# What Does This Amphi-Trp Domain Protein Want from a Binder?

The target is an Amphi-Trp domain-containing protein from Natrialbaceae; the sequence may be one domain of it.

Target sequence: MADRTSAEETLTRDELAAYFDHLGTEFADDADAHERGVQVQVGNKTVQLDPPDAIDLSVDVVERSPMFRGPRETIQIEVTWKTARSEGQ

Starting binder: SNILYKLKVKYEEKNDVQKLTITVTAFSEEDELRYQRFKRNLIELAPSEKDKKRLRKLFKELDKHDDEETDPKILKLKLKVMKEVAANN

Predicted starting complex, target first:
């Protein structure tokens, strides 16, 4: 119900892979798991989401070269949806 | 080589649109350590405590906006840091 929740952390490759594995499992259509909706880790908080079947996905890849920090590659993933109609709005 | 990943997760809701944004930035640990040493050395060499405070504030602001490389405000901050480096060399 918050308008915004965010967190930032630095991970190893294996920790990053584990985060995405968990996130993928939360969106997967598994009969037992999906009765709970989608739970997304945001730092030390868990955000409960109930996206509909149709979601919009946008992926951007950007390479940056900050003057003092060396080259950096960024992947930005946006998952967007509207509130489900059956929930009254 | 040690590559680290900055994971930024943001959930926001506005006007019945829900958006989950996941940003992953890959960077070299060596480049990051070099940058941290550069900051520390520049601050240490500053001629007065007033100058050290100014540099700490400048770097704090620069670090807060490290994913906004092309933003004119960030470019202006980078130029200001360049002037401080030149003044201390």
């Amino acid at each position: 119900m918050a308008d915004r929740t965010s967190a930032e952390e630095t991970l190893t490759r294996d920790e990053l892979a584990a985060y995405f594995d968990h996130l993928g499992t939360e969106f997967a259509d598994d009969a037992d798991a999906h009765e709970r909706g989608v739970q997304v880790q945001v730092g030390n908080k868990t955000v409960q989401l109930d996206p509909p079947d149709a979601i919009d996905l946008s992926v951007d890849v950007v390479e940056r070269s900050p003057m003092f920090r060396g080259p950096r590659e960024t992947i930005q993933i946006e998952v967007t949806w509207k509130t489900a109609r059956s929930e009254g709005q | 080589s040690n590559i680290l990943y900055k994971l930024k997760v943001k959930y926001e809701e506005k006007n019945d649109v829900q958006k989950l944004t996941i940003t992953v930035t890959a960077f070299s640990e060596e480049d990051e350590l070099r940058y941290q040493r550069f900051k520390r050395n520049l601050i240490e060499l500053a001629p007065s405590e007033k100058d050290k405070k100014r540099l700490r504030k400048l770097f704090k602001e620069l670090d807060k906006h490290d994913d906004e490389e092309t933003d004119p405000k960030i470019l202006k901050l980078k130029l200001k840091v360049m002037k401080e480096v030149a003044a201390n060399n």

Every structure and every binding effect described here is computed, not measured in a laboratory.

## K10L, F38R, D63H and K78I

What happens when the starting binder, which is the first current lead, takes K10L on strand 1, F38R on helix 1, D63H on helix 2 and K78I on helix 3?

Result: Predicted affinity is about the same, so the starting binder stays the current lead. Leu10 still rests on the target's Arg4 and Ser6, as Lys10 did. Arg38 loses Phe38's contact with the target's Phe68, while Ile78 trades Met67 for that same Phe68. His63 swaps Asp63's salt bridge with Arg69 for a hydrogen bond. Gains and losses may roughly cancel, though four mutations together cannot show which matter.

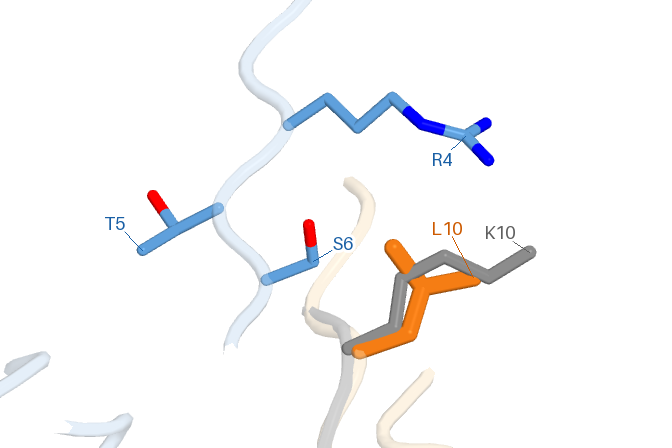
K10L in close-up, with the old side chain in gray, the new one in orange and the target's Arg4, Thr5 and Ser6 in blue. Here and below, any dashes link polar atoms that lie close in one sampled model; the text follows the consensus of the predictions, so the two can differ.

## V9F, Y11I, V24W and E32Y

Can the two strands carry bulkier or reshaped side chains, with V9F and Y11I on strand 1 and V24W on strand 2, while E32Y changes helix 1?

Result: Predicted affinity is lower, and none of the four is kept. Phe9 leaves the target's Tyr19 for Val40 and Val42. Ile11 keeps Tyr11's contacts with Val47 and Leu49, and Trp24 adds Ile75 and Ile77 to Leu16 and Phe20. Tyr32, however, has no steady contact, where Glu32 formed salt bridges with Arg69 and Arg72. Losing that charge pairing is a plausible cause, but the mutations are not separated.

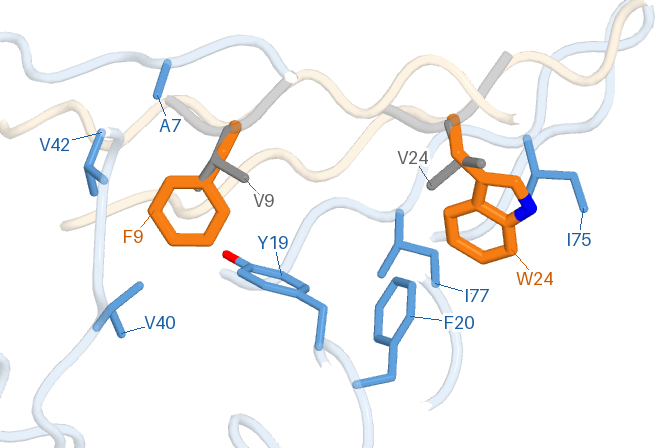
V9F and V24W in close-up, with the target's Ala7, Tyr19, Phe20, Val40, Val42, Ile75 and Ile77.

## Y5F

Does Tyr5, on strand 1, need its hydroxyl group? Y5F removes it and leaves the ring.

Result: There is no clear change in predicted affinity, and the current lead keeps Tyr5. Phe5 holds the same neighbors, the target's Thr12, Arg13 and Leu16, and the backbone pairing with Leu11 is intact. The ring probably supplies most of what this position offers, with the hydroxyl adding little.

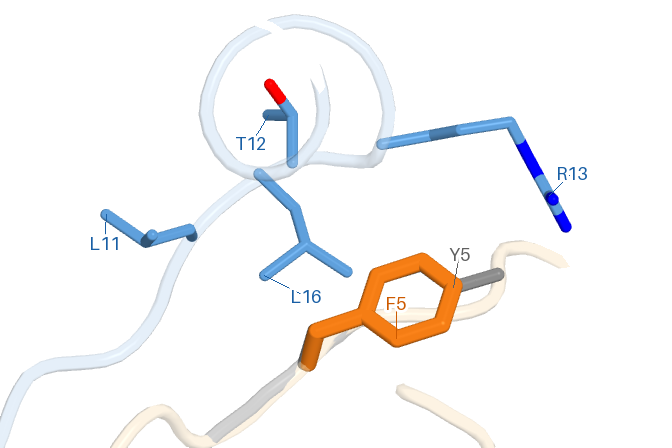
Y5F in close-up, with the target's Leu11, Thr12, Arg13 and Leu16.

## Y11V, L20I, F38W and D67W

How does the current lead respond to Y11V on strand 1, L20I on strand 2, F38W on helix 1 and D67W in the loop after helix 2?

Result: This variant comes out level with the current lead in predicted affinity, and its mutations are set aside. Val11 still meets the target's Val47 and Leu49 and adds Val40. Ile20 gives up Val40, keeps Trp81, and gains Phe27 and Leu49. Trp38 stays against Phe68, and Trp67 newly touches Pro66 and Phe68. The extra aromatic surface brings no visible benefit, and the contacts don't explain why.

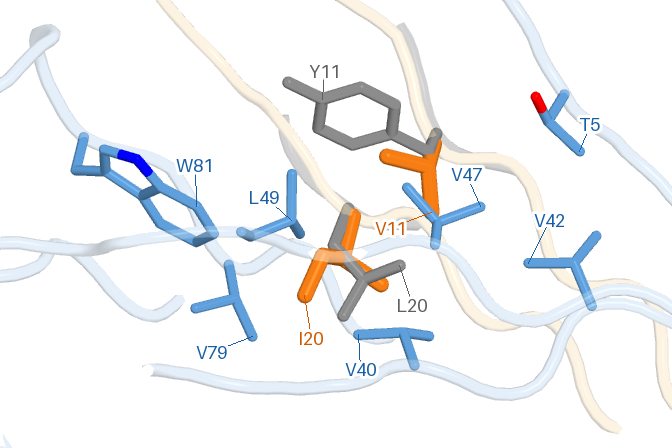
Y11V and L20I in close-up, with the target's Thr5, Val40, Val42, Val47, Leu49, Val79 and Trp81.

## K78E

What if the charge at position 78, on helix 3, is reversed by K78E alone?

Result: Predicted affinity is higher, so K78E is carried forward and the design with Glu78 becomes the current lead. Lys78 only lay against the target's Met67. Glu78 keeps that contact, adds Phe68, and its side chain hydrogen-bonds to the backbone of Met67. Nearby, the backbones of Asp66 and Glu68 now hydrogen-bond to the target's Arg64. The added polar tie at Met67 is a likely reason for the gain.

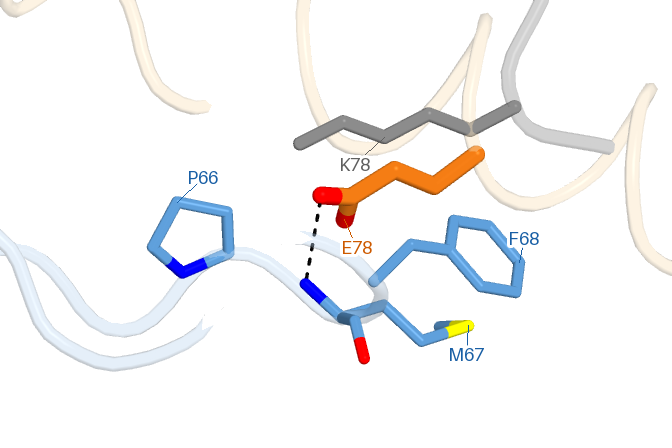
K78E in close-up, with the target's Pro66, Met67 and Phe68.

## E13K

Does the charge at position 13, near the end of strand 1, matter? E13K reverses it.

Result: It makes little difference: predicted affinity is about the same, and Glu13 remains in the current lead. Both residues pair with the target's Asp3 through the backbone, and neither side chain has a steady contact of its own. That probably explains why the swap is tolerated.

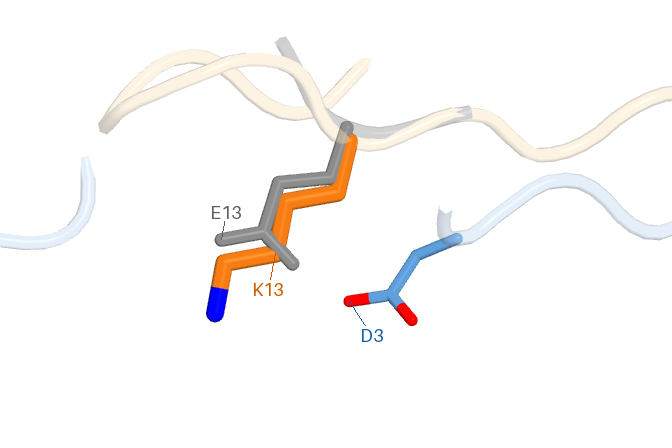
E13K in close-up, with the target's Asp3.

## Q18E

Can Gln18, at the start of strand 2, become acidic through Q18E?

Result: Yes, but without a gain; predicted affinity is essentially unchanged and the current lead keeps Gln18. Glu18 preserves the backbone pairing, the hydrogen bond and the packing with the target's Trp81, and it also reaches Thr83 with a hydrogen bond. Those interactions may simply add little beyond what Gln18 already provides.

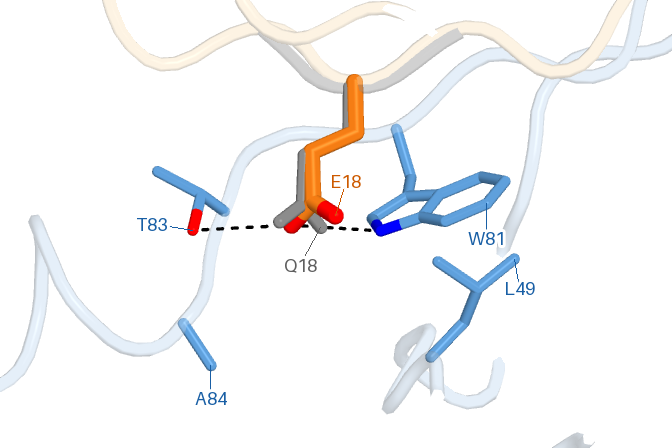
Q18E in close-up, with the target's Leu49, Trp81, Thr83 and Ala84.

## F27L, D63N, D71E and V81I

What follows from trimming an aromatic with F27L on strand 2, while D63N changes helix 2, D71E a loop and V81I helix 3?

Result: Predicted affinity is lower, and the current lead stands. Leu27 keeps only a faint contact with the target's Arg72, where Phe27 covered both Thr10 and Arg72. Asn63 turns a salt bridge with Arg69 into a hydrogen bond, and Ile81 loses Phe68. Glu71 does gain Pro66, Met67, Phe68 and a hydrogen bond to Met67's backbone, evidently not enough to compensate. The smaller side chain at 27 may contribute, but nothing isolates it.

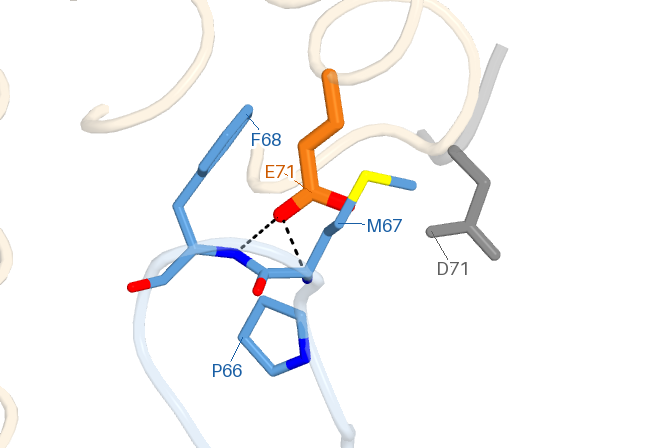
D71E in close-up, the old binder laid onto the new pose, with the target's Pro66, Met67 and Phe68.

## V9I, Q36D, E68Q and E78D

Does the current lead tolerate small adjustments, namely V9I on strand 1, Q36D on helix 1, E68Q in a loop and E78D on helix 3?

Result: Predicted affinity is lower, so all four are dropped. Ile9 retains Val9's contacts with the target's Tyr19 and Val42. Asp78, though, has no steady contact, having lost Met67, Phe68 and the hydrogen bond. Gln68 also loses its backbone hydrogen bond to Arg64. Asp is shorter than Glu, so reach at position 78 is a reasonable suspect, shared with the other changes.

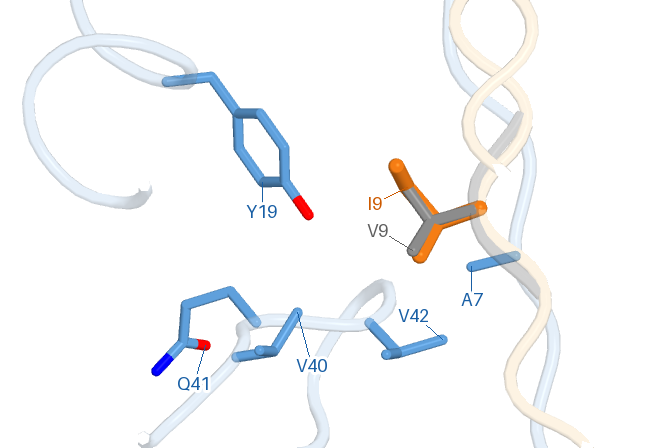
V9I in close-up, with the target's Ala7, Tyr19, Val40, Gln41 and Val42.

## K6R

Is arginine a better positive charge than lysine at position 6 on strand 1? K6R tests this alone.

Result: Predicted affinity shows no real difference, and Lys6 stays for now. Arg6 keeps the salt bridge with the target's Glu8 and packs against it too, but it also lies near the like-charged Arg69 and Arg72. The closer fit to Glu8 may be offset by that repulsion.

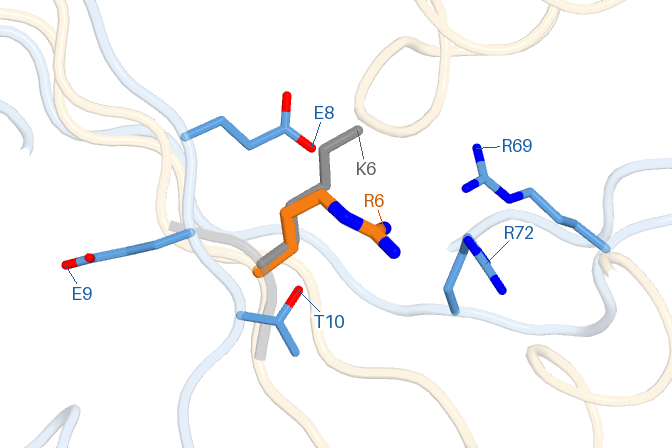
K6R in close-up, with the target's Glu8, Glu9, Thr10, Arg69 and Arg72.

## Y35L

Can a plain greasy side chain replace the aromatic one at position 35 on helix 1, through Y35L?

Result: Not according to the prediction: affinity is lower, and the current lead retains Tyr35. Leu35 touches the same two target residues, Phe68 and Arg69, so the list of neighbors alone does not account for the drop. Leucine lacks an aromatic ring, which probably suits the ring of Phe68 and the charge of Arg69 better.

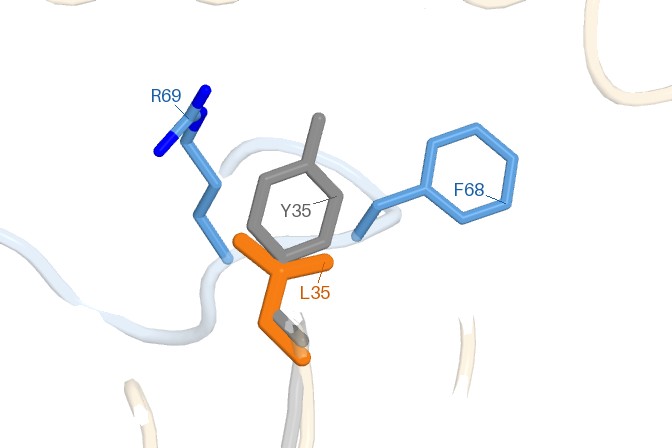
Y35L in close-up, with the target's Phe68 and Arg69.

## L4I, Q18R, E69F and M82A

How do four scattered changes fare together: L4I on strand 1, Q18R on strand 2, E69F in a loop and M82A on helix 3?

Result: Predicted affinity is about equal to that of the current lead, which is left as it was. Ile4 still packs against the target's Thr10. Arg18 keeps Trp81 and adds Thr83, but its side chain loses the hydrogen bond to Trp81. Phe69 keeps Val62 and gains Thr74, while Ala82 retains only a slight contact with Phe68. Larger contacts at 69 may balance the loss at 82, though this is only a possibility.

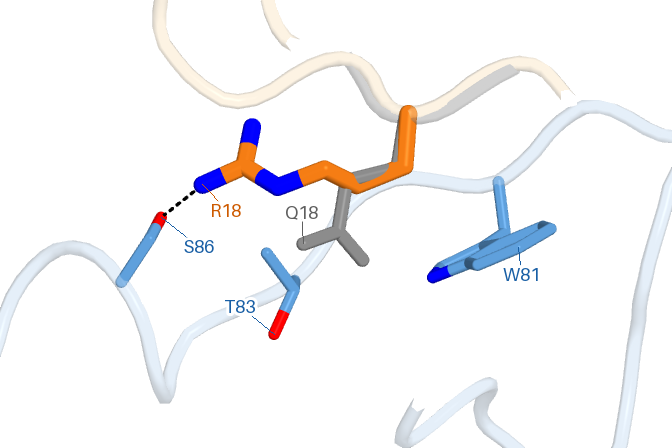
Q18R in close-up, with the target's Trp81, Thr83 and Ser86.

## V9I, Y11F, L20I and I22V

Are the greasy strand positions interchangeable among similar side chains? V9I and Y11F alter strand 1; L20I and I22V alter strand 2.

Result: Broadly, yes: predicted affinity holds steady, and the current lead does not change. Ile9 stays on the target's Tyr19 and Val42, Phe11 on Val47 and Leu49, and Val22 on Phe20. Ile20 keeps Val40 and Trp81 and adds Leu49. All the backbone pairings at these positions survive. Similar size and greasiness probably explain the tolerance.

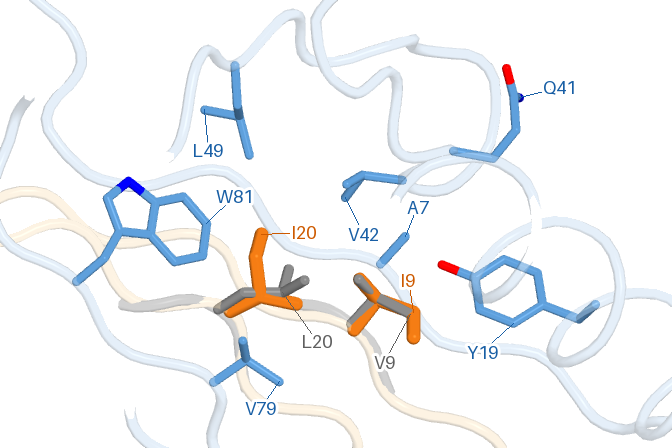
V9I and L20I in close-up, with the target's Ala7, Tyr19, Gln41, Val42, Leu49, Val79 and Trp81.

## L33K, E61K, D67S and E78K

What if position 78 returns to lysine through E78K, alongside L33K on helix 1, E61K on helix 2 and D67S in the loop?

Result: Predicted affinity is lower, and Glu78 stays in the current lead. Lys78 touches the target's Phe68 but loses Met67 and the hydrogen bond to its backbone. Positions 33 and 61 have no steady contact before or after. Ser67 gains a backbone hydrogen bond to Arg64, while Asp66 and Glu68 lose theirs. Loss of the tie at Met67 fits the drop, without proving the cause.

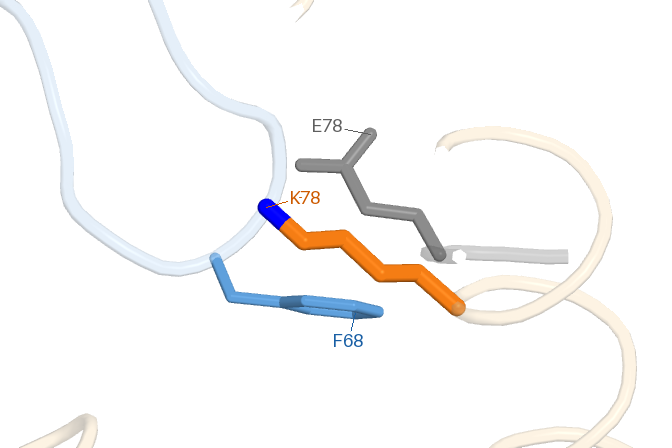
E78K in close-up, the old binder laid onto the new pose, with the target's Phe68.

## D63E

Does an acid one carbon longer serve better at position 63 on helix 2? D63E asks this alone.

Result: Predicted affinity is about the same, and Asp63 is retained. Glu63 only grazes the target's Arg69, losing the salt bridge that Asp63 made. That single charge pair therefore seems to carry little weight by itself, perhaps because other acids on the binder also face Arg69.

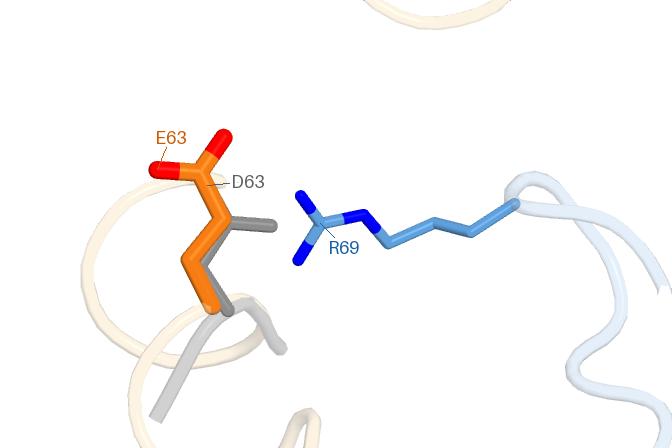
D63E in close-up, with the target's Arg69.

## K6R, V9I, Y35K and M82F

Can the current lead accept K6R and V9I on strand 1 together with Y35K on helix 1 and M82F on helix 3?

Result: Predicted affinity is lower, and all four are rejected. Arg6 keeps its salt bridge with the target's Glu8, and Ile9 keeps Tyr19 and Val42. Lys35 still touches Phe68 and Arg69 but brings a positive charge close to Arg69. Phe82 has only weak contact with Met67 and Phe68. Repulsion at Arg69 is a plausible contributor, not an isolated one.

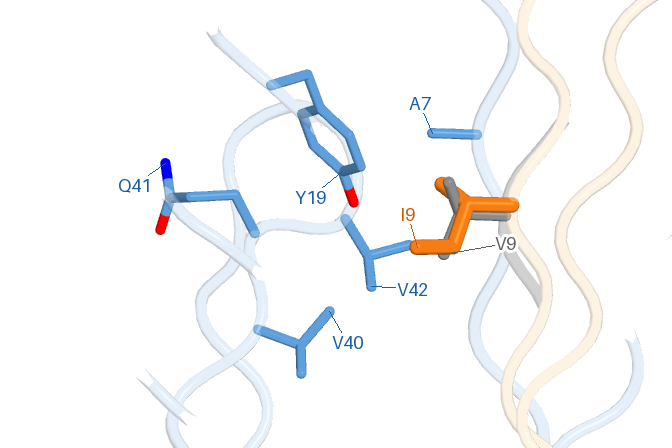
V9I in close-up, with the target's Ala7, Tyr19, Val40, Gln41 and Val42.

## K6R, Q18E, D66E and E69P

What does the current lead do with K6R on strand 1, Q18E on strand 2, and D66E and E69P in the loop after helix 2?

Result: Predicted affinity is higher, and all four join K78E in the new current lead. Arg6 packs against the target's Glu8 as well as bridging to it, and Glu18 adds Thr83 to Trp81. Glu66 contacts Arg69 and Arg72 but keeps a salt bridge only with Arg72, and it sits near like-charged Glu8. Pro69 still rests on Val62. K6R and Q18E each changed little alone, so the gain may come from the loop mutations or from the combination; the contacts don't settle it.

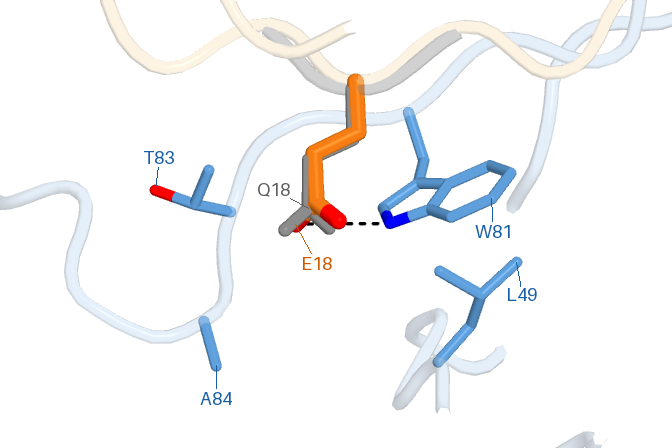
Q18E in close-up, with the target's Leu49, Trp81, Thr83 and Ala84.

## R6F, R34K, F38Y and E78Q

Can position 6 on strand 1 turn aromatic through R6F, with R34K and F38Y on helix 1 and E78Q on helix 3?

Result: Predicted affinity is lower, and the current lead is unchanged. Phe6 still packs on the target's Glu8 but cannot form Arg6's salt bridge. Gln78 moves from Met67 to Phe68 and loses the hydrogen bond to Met67's backbone. Tyr38 stays on Phe68, and position 34 has no steady contact either way. The lost polar ties are likely contributors, though their shares are unknown.

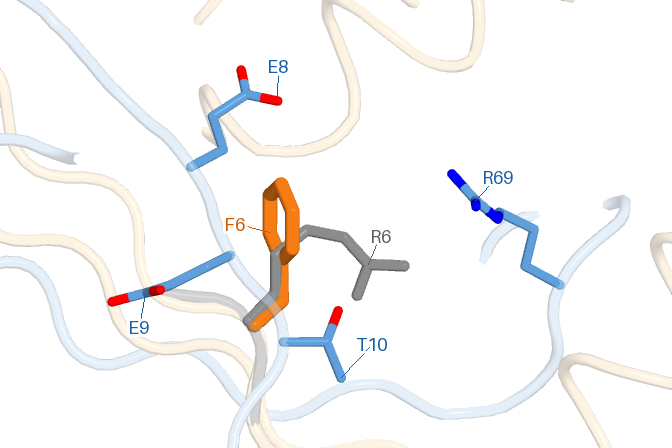
R6F in close-up, with the target's Glu8, Glu9, Thr10 and Arg69.

## The final design

The overall best by prediction is the starting binder with K6R, Q18E, D66E, E69P and K78E.

Final binder: SNILYRLKVKYEEKNDVEKLTITVTAFSEEDELRYQRFKRNLIELAPSEKDKKRLRKLFKELDKHEDEPTDPKILKLELKVMKEVAANN

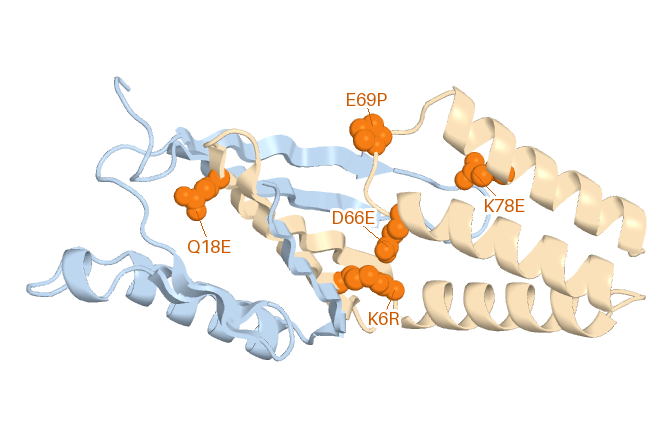
The whole final complex, with the target in pale blue, the binder in pale orange and the side chains that differ from the start as orange spheres.

## What does this target want from a binder?

The predictions favor two binder strands that pair with the target's strand edges through the backbone, with greasy side chains between them. Positions 9, 11, 20 and 22 take similar greasy residues without clear loss in at least one mixed variant, and position 5 needs a ring more than a hydroxyl. Bulk at 9 and 24 is best treated cautiously, since it appears only in a weaker combination.

At position 78 they favor glutamate, whose side chain ties to Met67's backbone. Aspartate, lysine and glutamine there all lose that tie, each in a weaker mixed variant. Position 35 should stay tyrosine: leucine alone lowers predicted affinity, and lysine appears in another weaker design.

The target's Arg69 and Arg72 invite acids, notably at positions 32 and 66, yet position 63 tolerates change. Position 6 suits a positive charge facing Glu8, with lysine and arginine about equal alone. Positions 13 and 18 are forgiving. What to avoid, then, is losing the polar tie at 78, the ring at 35 or, less certainly, the charges at 6 and 32. Proline at 69 and glutamate at 66 belong to the best design, but their separate worth is untested.